Fitting a minibinder to a sigma-70 factor

A tryptophan stands out on the target, a DNA-directed RNA polymerase sigma-70 factor. Together with a neighboring valine and a nearby phenylalanine, it forms a hydrophobic patch in a site otherwise rich in arginine. A 74-residue minibinder was modelled against this surface, and a script made substitutions in it, each time starting from the best design so far, called the parent. All structures and changes in binding described here are computational predictions, not experimental observations.

Target sequence: MELSQRARIRAGDRACFGAVFDEHAPAVYRYAVRVTADRAGAEDVVSLTFLEAWRLRARLRPDGGSLLPWLYGIATNVLRNTARSARRHQAALSRMPAADRVPDFADDLVGRLADADALAAARAALSRLRPAERDVFTLCVWEGLDYAAAAEALGVPVGTVRSRLSRARTRLRAYTNGREPAGRTGQVQGGRADAARSTREIG

Starting binder: MSREEFEERVELIYNFLVFLFDIEDRRLAYRIARQIARSPMDVDSAQRILRENGVDIPRALISDMVAFVEEEFR

The binder made contact mainly through two helices. Its first helix laid Leu12, Phe16, Phe19 and Leu20 on and around the target's Phe137, Val141 and Trp142. Its fourth helix reached from the target's Arg173 and Thr176 across to Leu119 and Arg34.

The first mutant, D22F, replaced the binder's Asp22, a loop residue that lay against the target's Arg169 and formed a salt bridge with it. It came out behind in the prediction, with no reliable placement on the target. A large nonpolar ring was probably a poor partner for the arginine's charged tip.

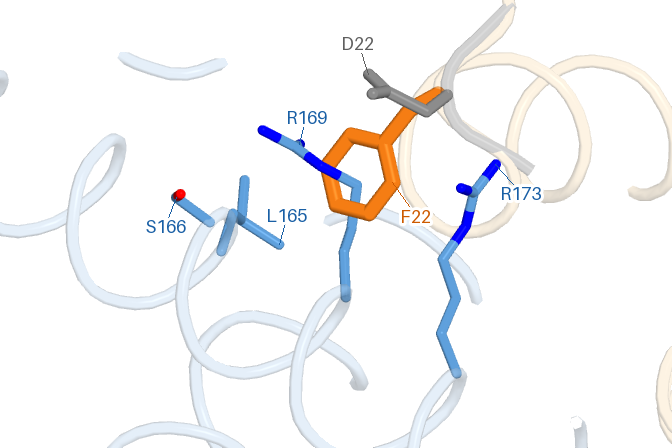
D22F overlaid on the parent's pose, with the old side chain in gray, the new one in orange, and target residues including Arg169 and Arg173 in blue. Here and below, any dashes link polar atoms that lie close in one sampled model; the description keeps to bonds found in a majority of the models.

N15E changed the binder's Asn15, in the first helix, which touched the target's Val141 and hydrogen-bonded to its backbone. The prediction put this mutant behind the parent and left its position uncertain. Glutamate is longer, charged and unable to donate a hydrogen bond, so it may have fitted poorly so near the target's main chain.

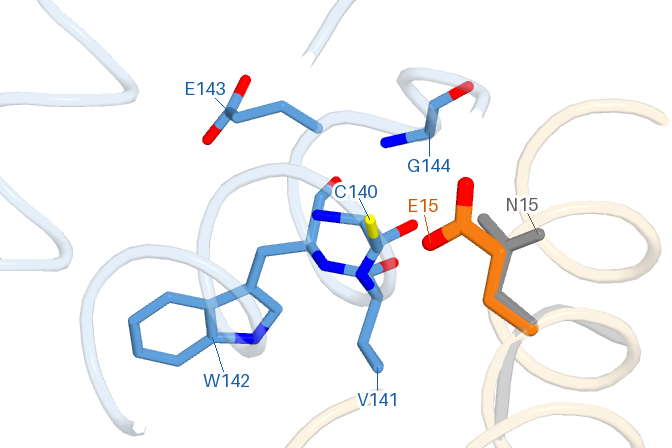
N15E overlaid on the parent's pose, beside target residues Cys140 through Gly144.

F68V/E72W altered the fourth helix, where the binder's Phe68 nestled among the target's Ala122, Leu126, Phe137 and Trp142, and its Glu72 paired with the target's Arg34. The mutant came out behind, without a dependable pose. Valine may have left a hollow, and tryptophan could not supply the charge, but their effects could not be separated.

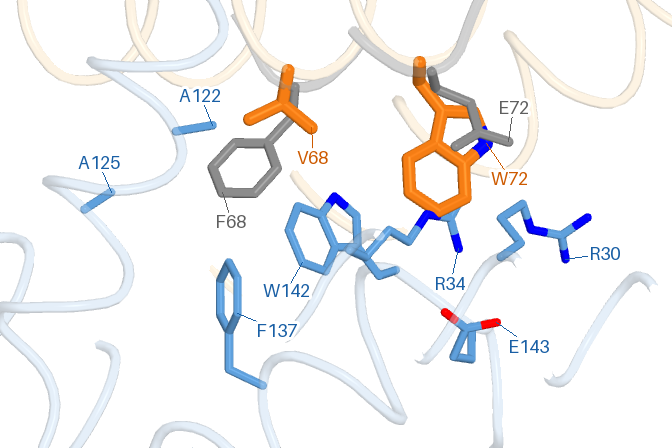
F68V/E72W overlaid on the parent's pose, with the target's Arg34, Ala122, Phe137 and Trp142.

In A60T/E72Y, the binder's Ala60, which rested on the target's Thr176, became threonine, while tyrosine replaced the glutamate facing the target's Arg34. This pair finished behind the parent, and no convincing complex emerged. Crowding at position 60, the missing salt bridge, or both could have been responsible.

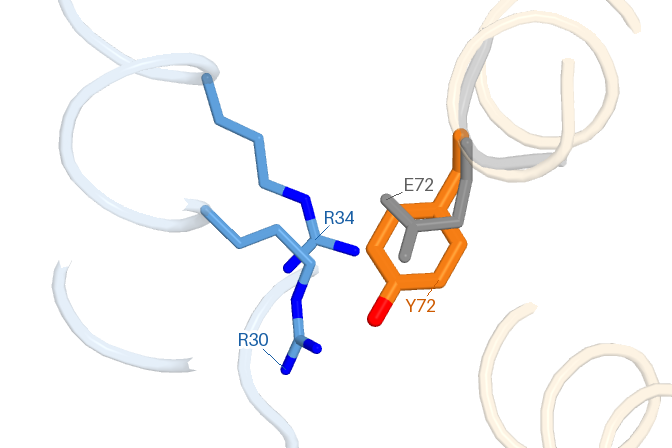
E72Y overlaid on the parent's pose, near the target's Arg30 and Arg34.

A60G/L61M removed that alanine's methyl group and replaced the adjacent Leu61, which lay against the target's Leu172 and Arg173. The mutant came out ahead in the prediction and became the parent. Gly60 only grazed the target's Thr176, Met61 leaned on Arg173, and the binder shifted, drawing its Leu20 away from the target's Leu172. Less bulk beside a more flexible side chain may have let the helix settle differently, though neither substitution could be credited alone.

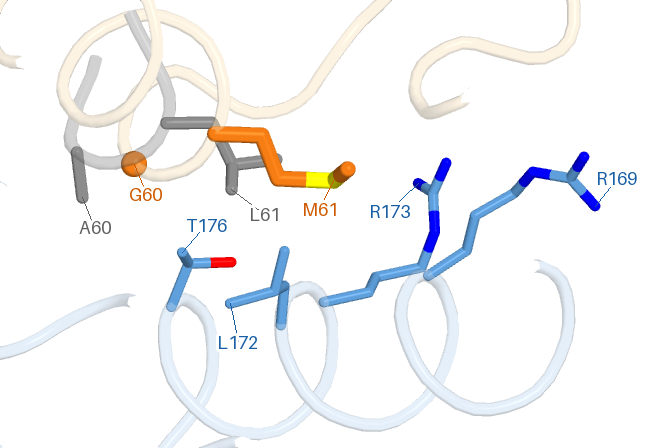
A60G/L61M with the target's Arg169, Leu172, Arg173 and Thr176.

D22W put tryptophan in place of the loop aspartate, still paired with the target's Arg169. It landed far behind the new parent and could not be placed with confidence. As with phenylalanine, the likely trouble was a bulky aromatic group where a small polar one had met the arginine.

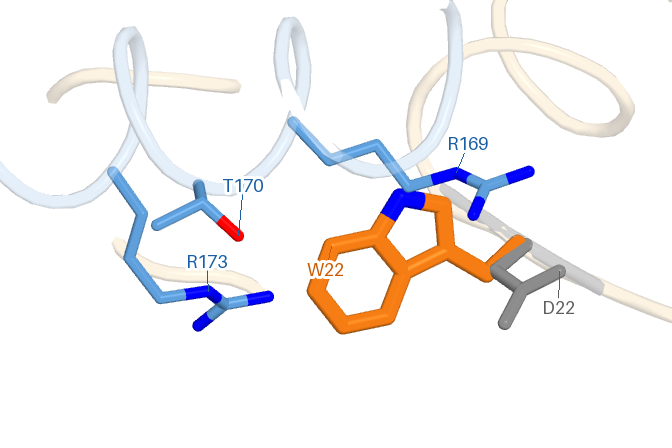
D22W overlaid on the parent's pose, with the target's Arg169, Thr170 and Arg173.

L20R changed the binder's Leu20, which now sat against the target's Phe137 and Val141. In the prediction it fell far behind, with no trustworthy pose. Pushing a charge into this hydrophobic patch would presumably strip it of water and offer little in return.

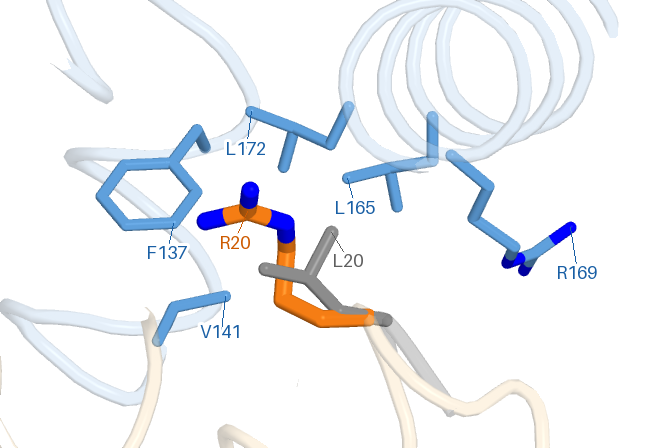
L20R overlaid on the parent's pose, among the target's Phe137, Val141 and Leu172.

N15H swapped the asparagine bonded to the backbone of the target's Val141 for histidine. This mutant came out far behind, and its contacts could not be established. Taken with the glutamate result, that suggested limited room for anything larger than asparagine.

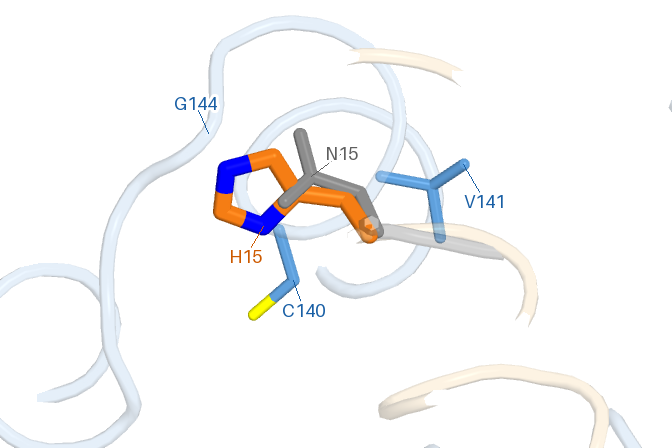
N15H overlaid on the parent's pose, beside the target's Cys140, Val141 and Gly144.

E72L changed only the binder's Glu72, the salt-bridge partner of the target's Arg34. The prediction placed it behind the parent. Leucine still touched that arginine, but the binder moved: its Asp64 switched from the target's Arg128 to Arg179, and its Phe68 left the target's Ala125. Nonpolar contact apparently could not make up for the lost charge pairing.

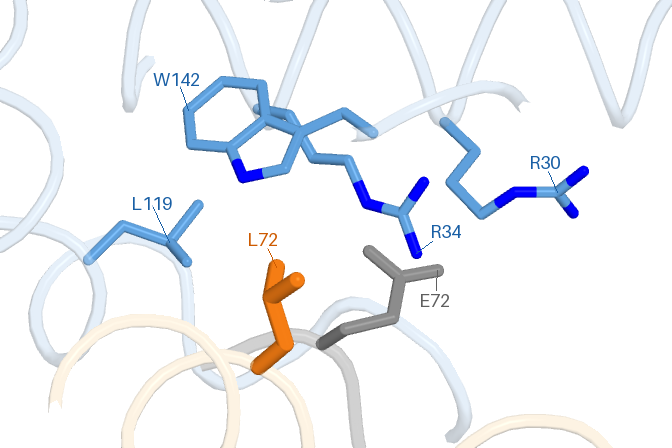
E72L with the target's Arg30, Arg34, Leu119 and Trp142.

D64I replaced the binder's Asp64, a fourth-helix residue that touched the target's Ala125 and formed a salt bridge with Arg128. It came out far ahead in the prediction and was carried forward. In a shifted pose, Ile64 packed against the target's Leu172 and Thr176, and the binder's Met61 also reached Leu172. The binder's Phe68 traded the target's Ala125 and Phe137 for Leu119 and Arg123, while its Leu20 lost touch with Val141. The isoleucine probably seated the helix on a nonpolar surface that was worth more than the salt bridge.

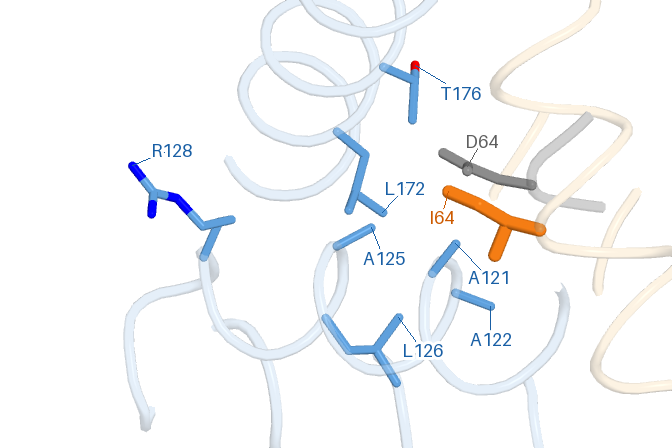
D64I with the target's Ala125, Arg128, Leu172 and Thr176.

L12Y enlarged the binder's Leu12, a first-helix residue resting on the target's Trp142. This mutant moved ahead and became the parent. Tyr12 kept the tryptophan contact and extended to the target's Arg34. The binder's Phe16 also gained the target's Trp142, and its Phe19 gained Val141, although its Asn15 lost the backbone hydrogen bond. Broader aromatic packing seemed to outweigh that loss, hinting that asparagine's value lay more in its fit than in the bond.

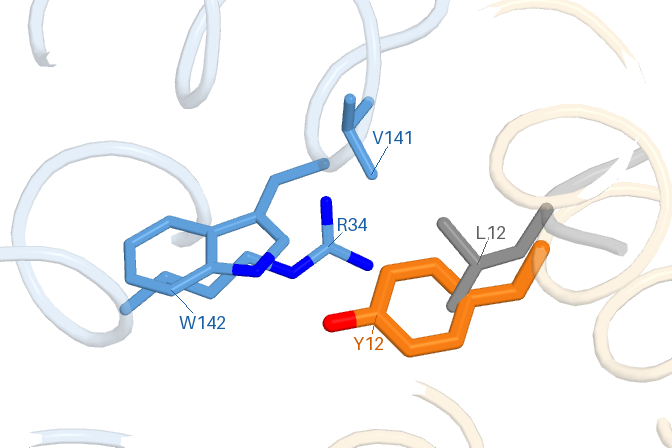
L12Y with the target's Arg34, Val141 and Trp142.

D56E/M61L lengthened the binder's Asp56, a loop residue with no lasting target contact, and restored leucine in place of Met61, which touched the target's Leu172 and Arg173. The result was about level with the parent, which was kept. Glu56 found no steady partner, and Leu61 made the same contacts as methionine. In this setting, either hydrophobic side chain appeared to serve.

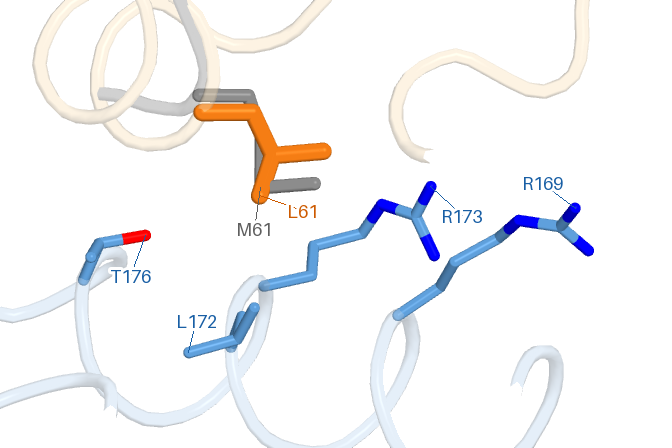
M61L with the target's Arg169, Leu172, Arg173 and Thr176.

R51S shortened the binder's Arg51, in the third helix, which had no consistent contact with the target. The prediction was essentially unchanged, and the substitution was not retained. Serine did not engage the target either, which likely explains why it mattered so little.

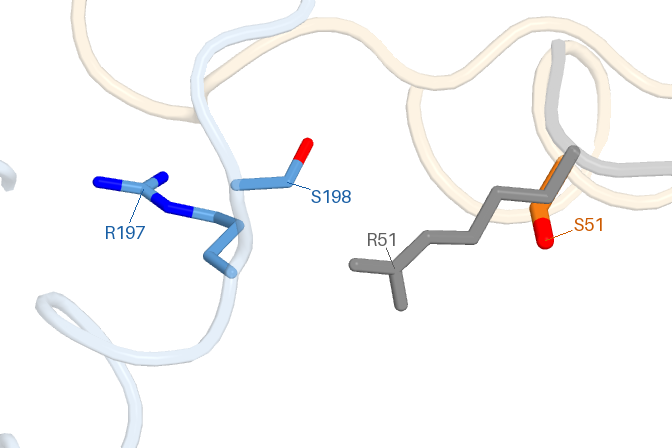
R51S with the target's Arg197 and Ser198.

L20T placed threonine where the binder's Leu20 met the target's Phe137. It came out behind. Thr20 still reached that ring, but the pose shifted: the binder's Phe16 moved from the target's Trp142 to Phe137, and its Phe19 lost the target's Val141 and Asp146. Both this and the arginine mutant pointed to a need for a fully nonpolar side chain here.

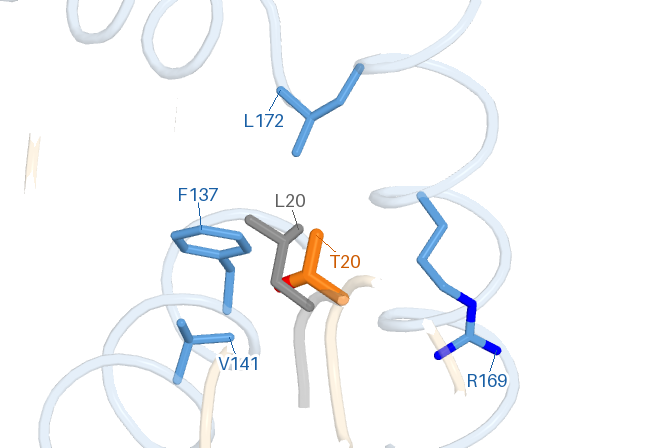
L20T with the target's Phe137, Val141, Arg169 and Leu172.

E71W replaced the binder's Glu71, which lay against the target's Leu119 from the fourth helix. The mutant came out neither ahead nor behind, so the parent stayed. Tryptophan touched the same leucine and found no other partner, suggesting that its extra surface went unused.

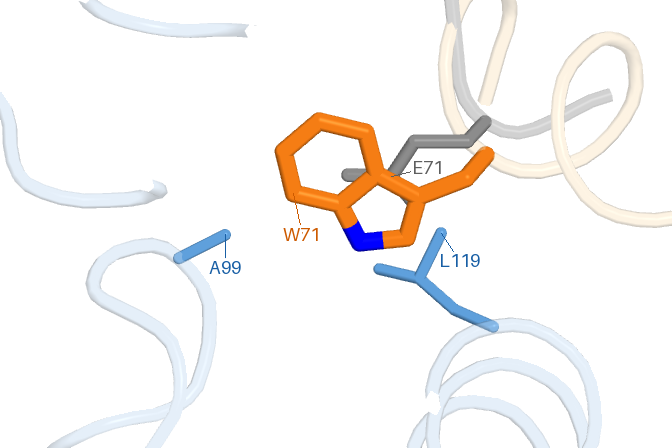
E71W with the target's Ala99 and Leu119.

D22N exchanged the loop aspartate, salt-bridged to the target's Arg169, for its neutral amide. It ran about even with the parent in the prediction and was not adopted. Asn22 stayed against the arginine and formed a hydrogen bond to it. Set beside the aromatic mutants, this implied that small size and polarity mattered more here than charge.

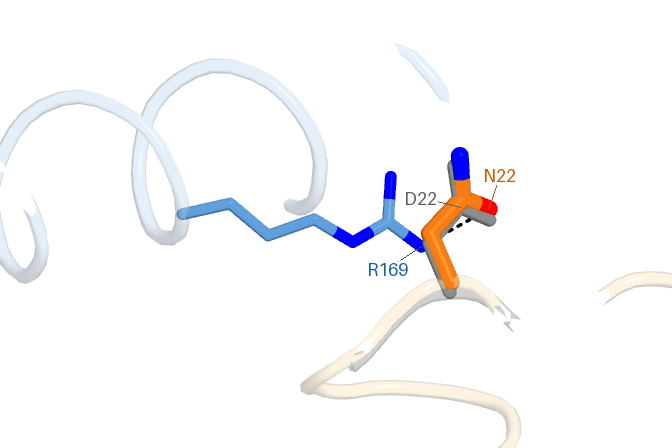
D22N with the target's Arg169.

The best design overall carried L12Y/A60G/L61M/D64I. It came out far ahead of the start in the prediction, with a confidently modelled interface.

Final binder: MSREEFEERVEYIYNFLVFLFDIEDRRLAYRIARQIARSPMDVDSAQRILRENGVDIPRGMISIMVAFVEEEFR

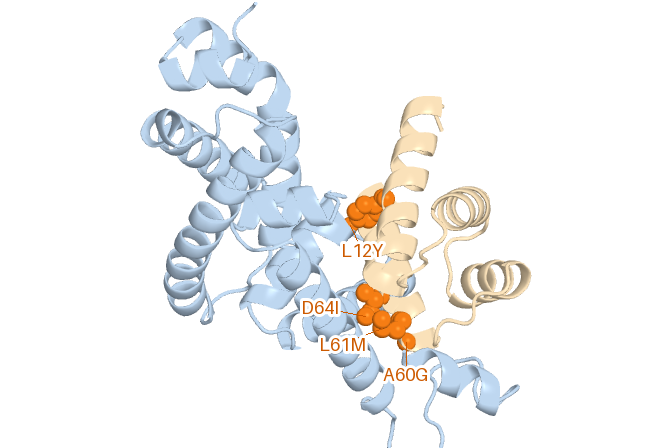
The whole final complex, with the target in pale blue, the binder in pale orange, and the side chains that differ from the start as orange spheres.

Against this target, the predictions favor a broad hydrophobic face with selected polar partners. On the binder's first helix, that means tyrosine at position 12 against the target's Trp142 and Arg34, and leucine at 20 against Phe137. The binder's Phe16 and Phe19 fill out this face, though neither was varied. On the fourth helix, the largest gain came from isoleucine at 64, facing the target's Leu172 and Thr176. Glycine at 60 with methionine or leucine at 61 also suits the model, and the binder's Phe68 packs widely, although these positions were only changed in pairs.

Among the binder's polar positions, the predictions favor a compact asparagine at 15, aspartate or asparagine at 22 for the target's Arg169, and glutamate at 72 for its Arg34. Positions 51, 56 and 71 appear tolerant. The changes to avoid, for predicted binding, are larger residues at 15, charged or polar ones at 20, aromatic rings at 22, and a hydrophobic replacement for the acid at 72.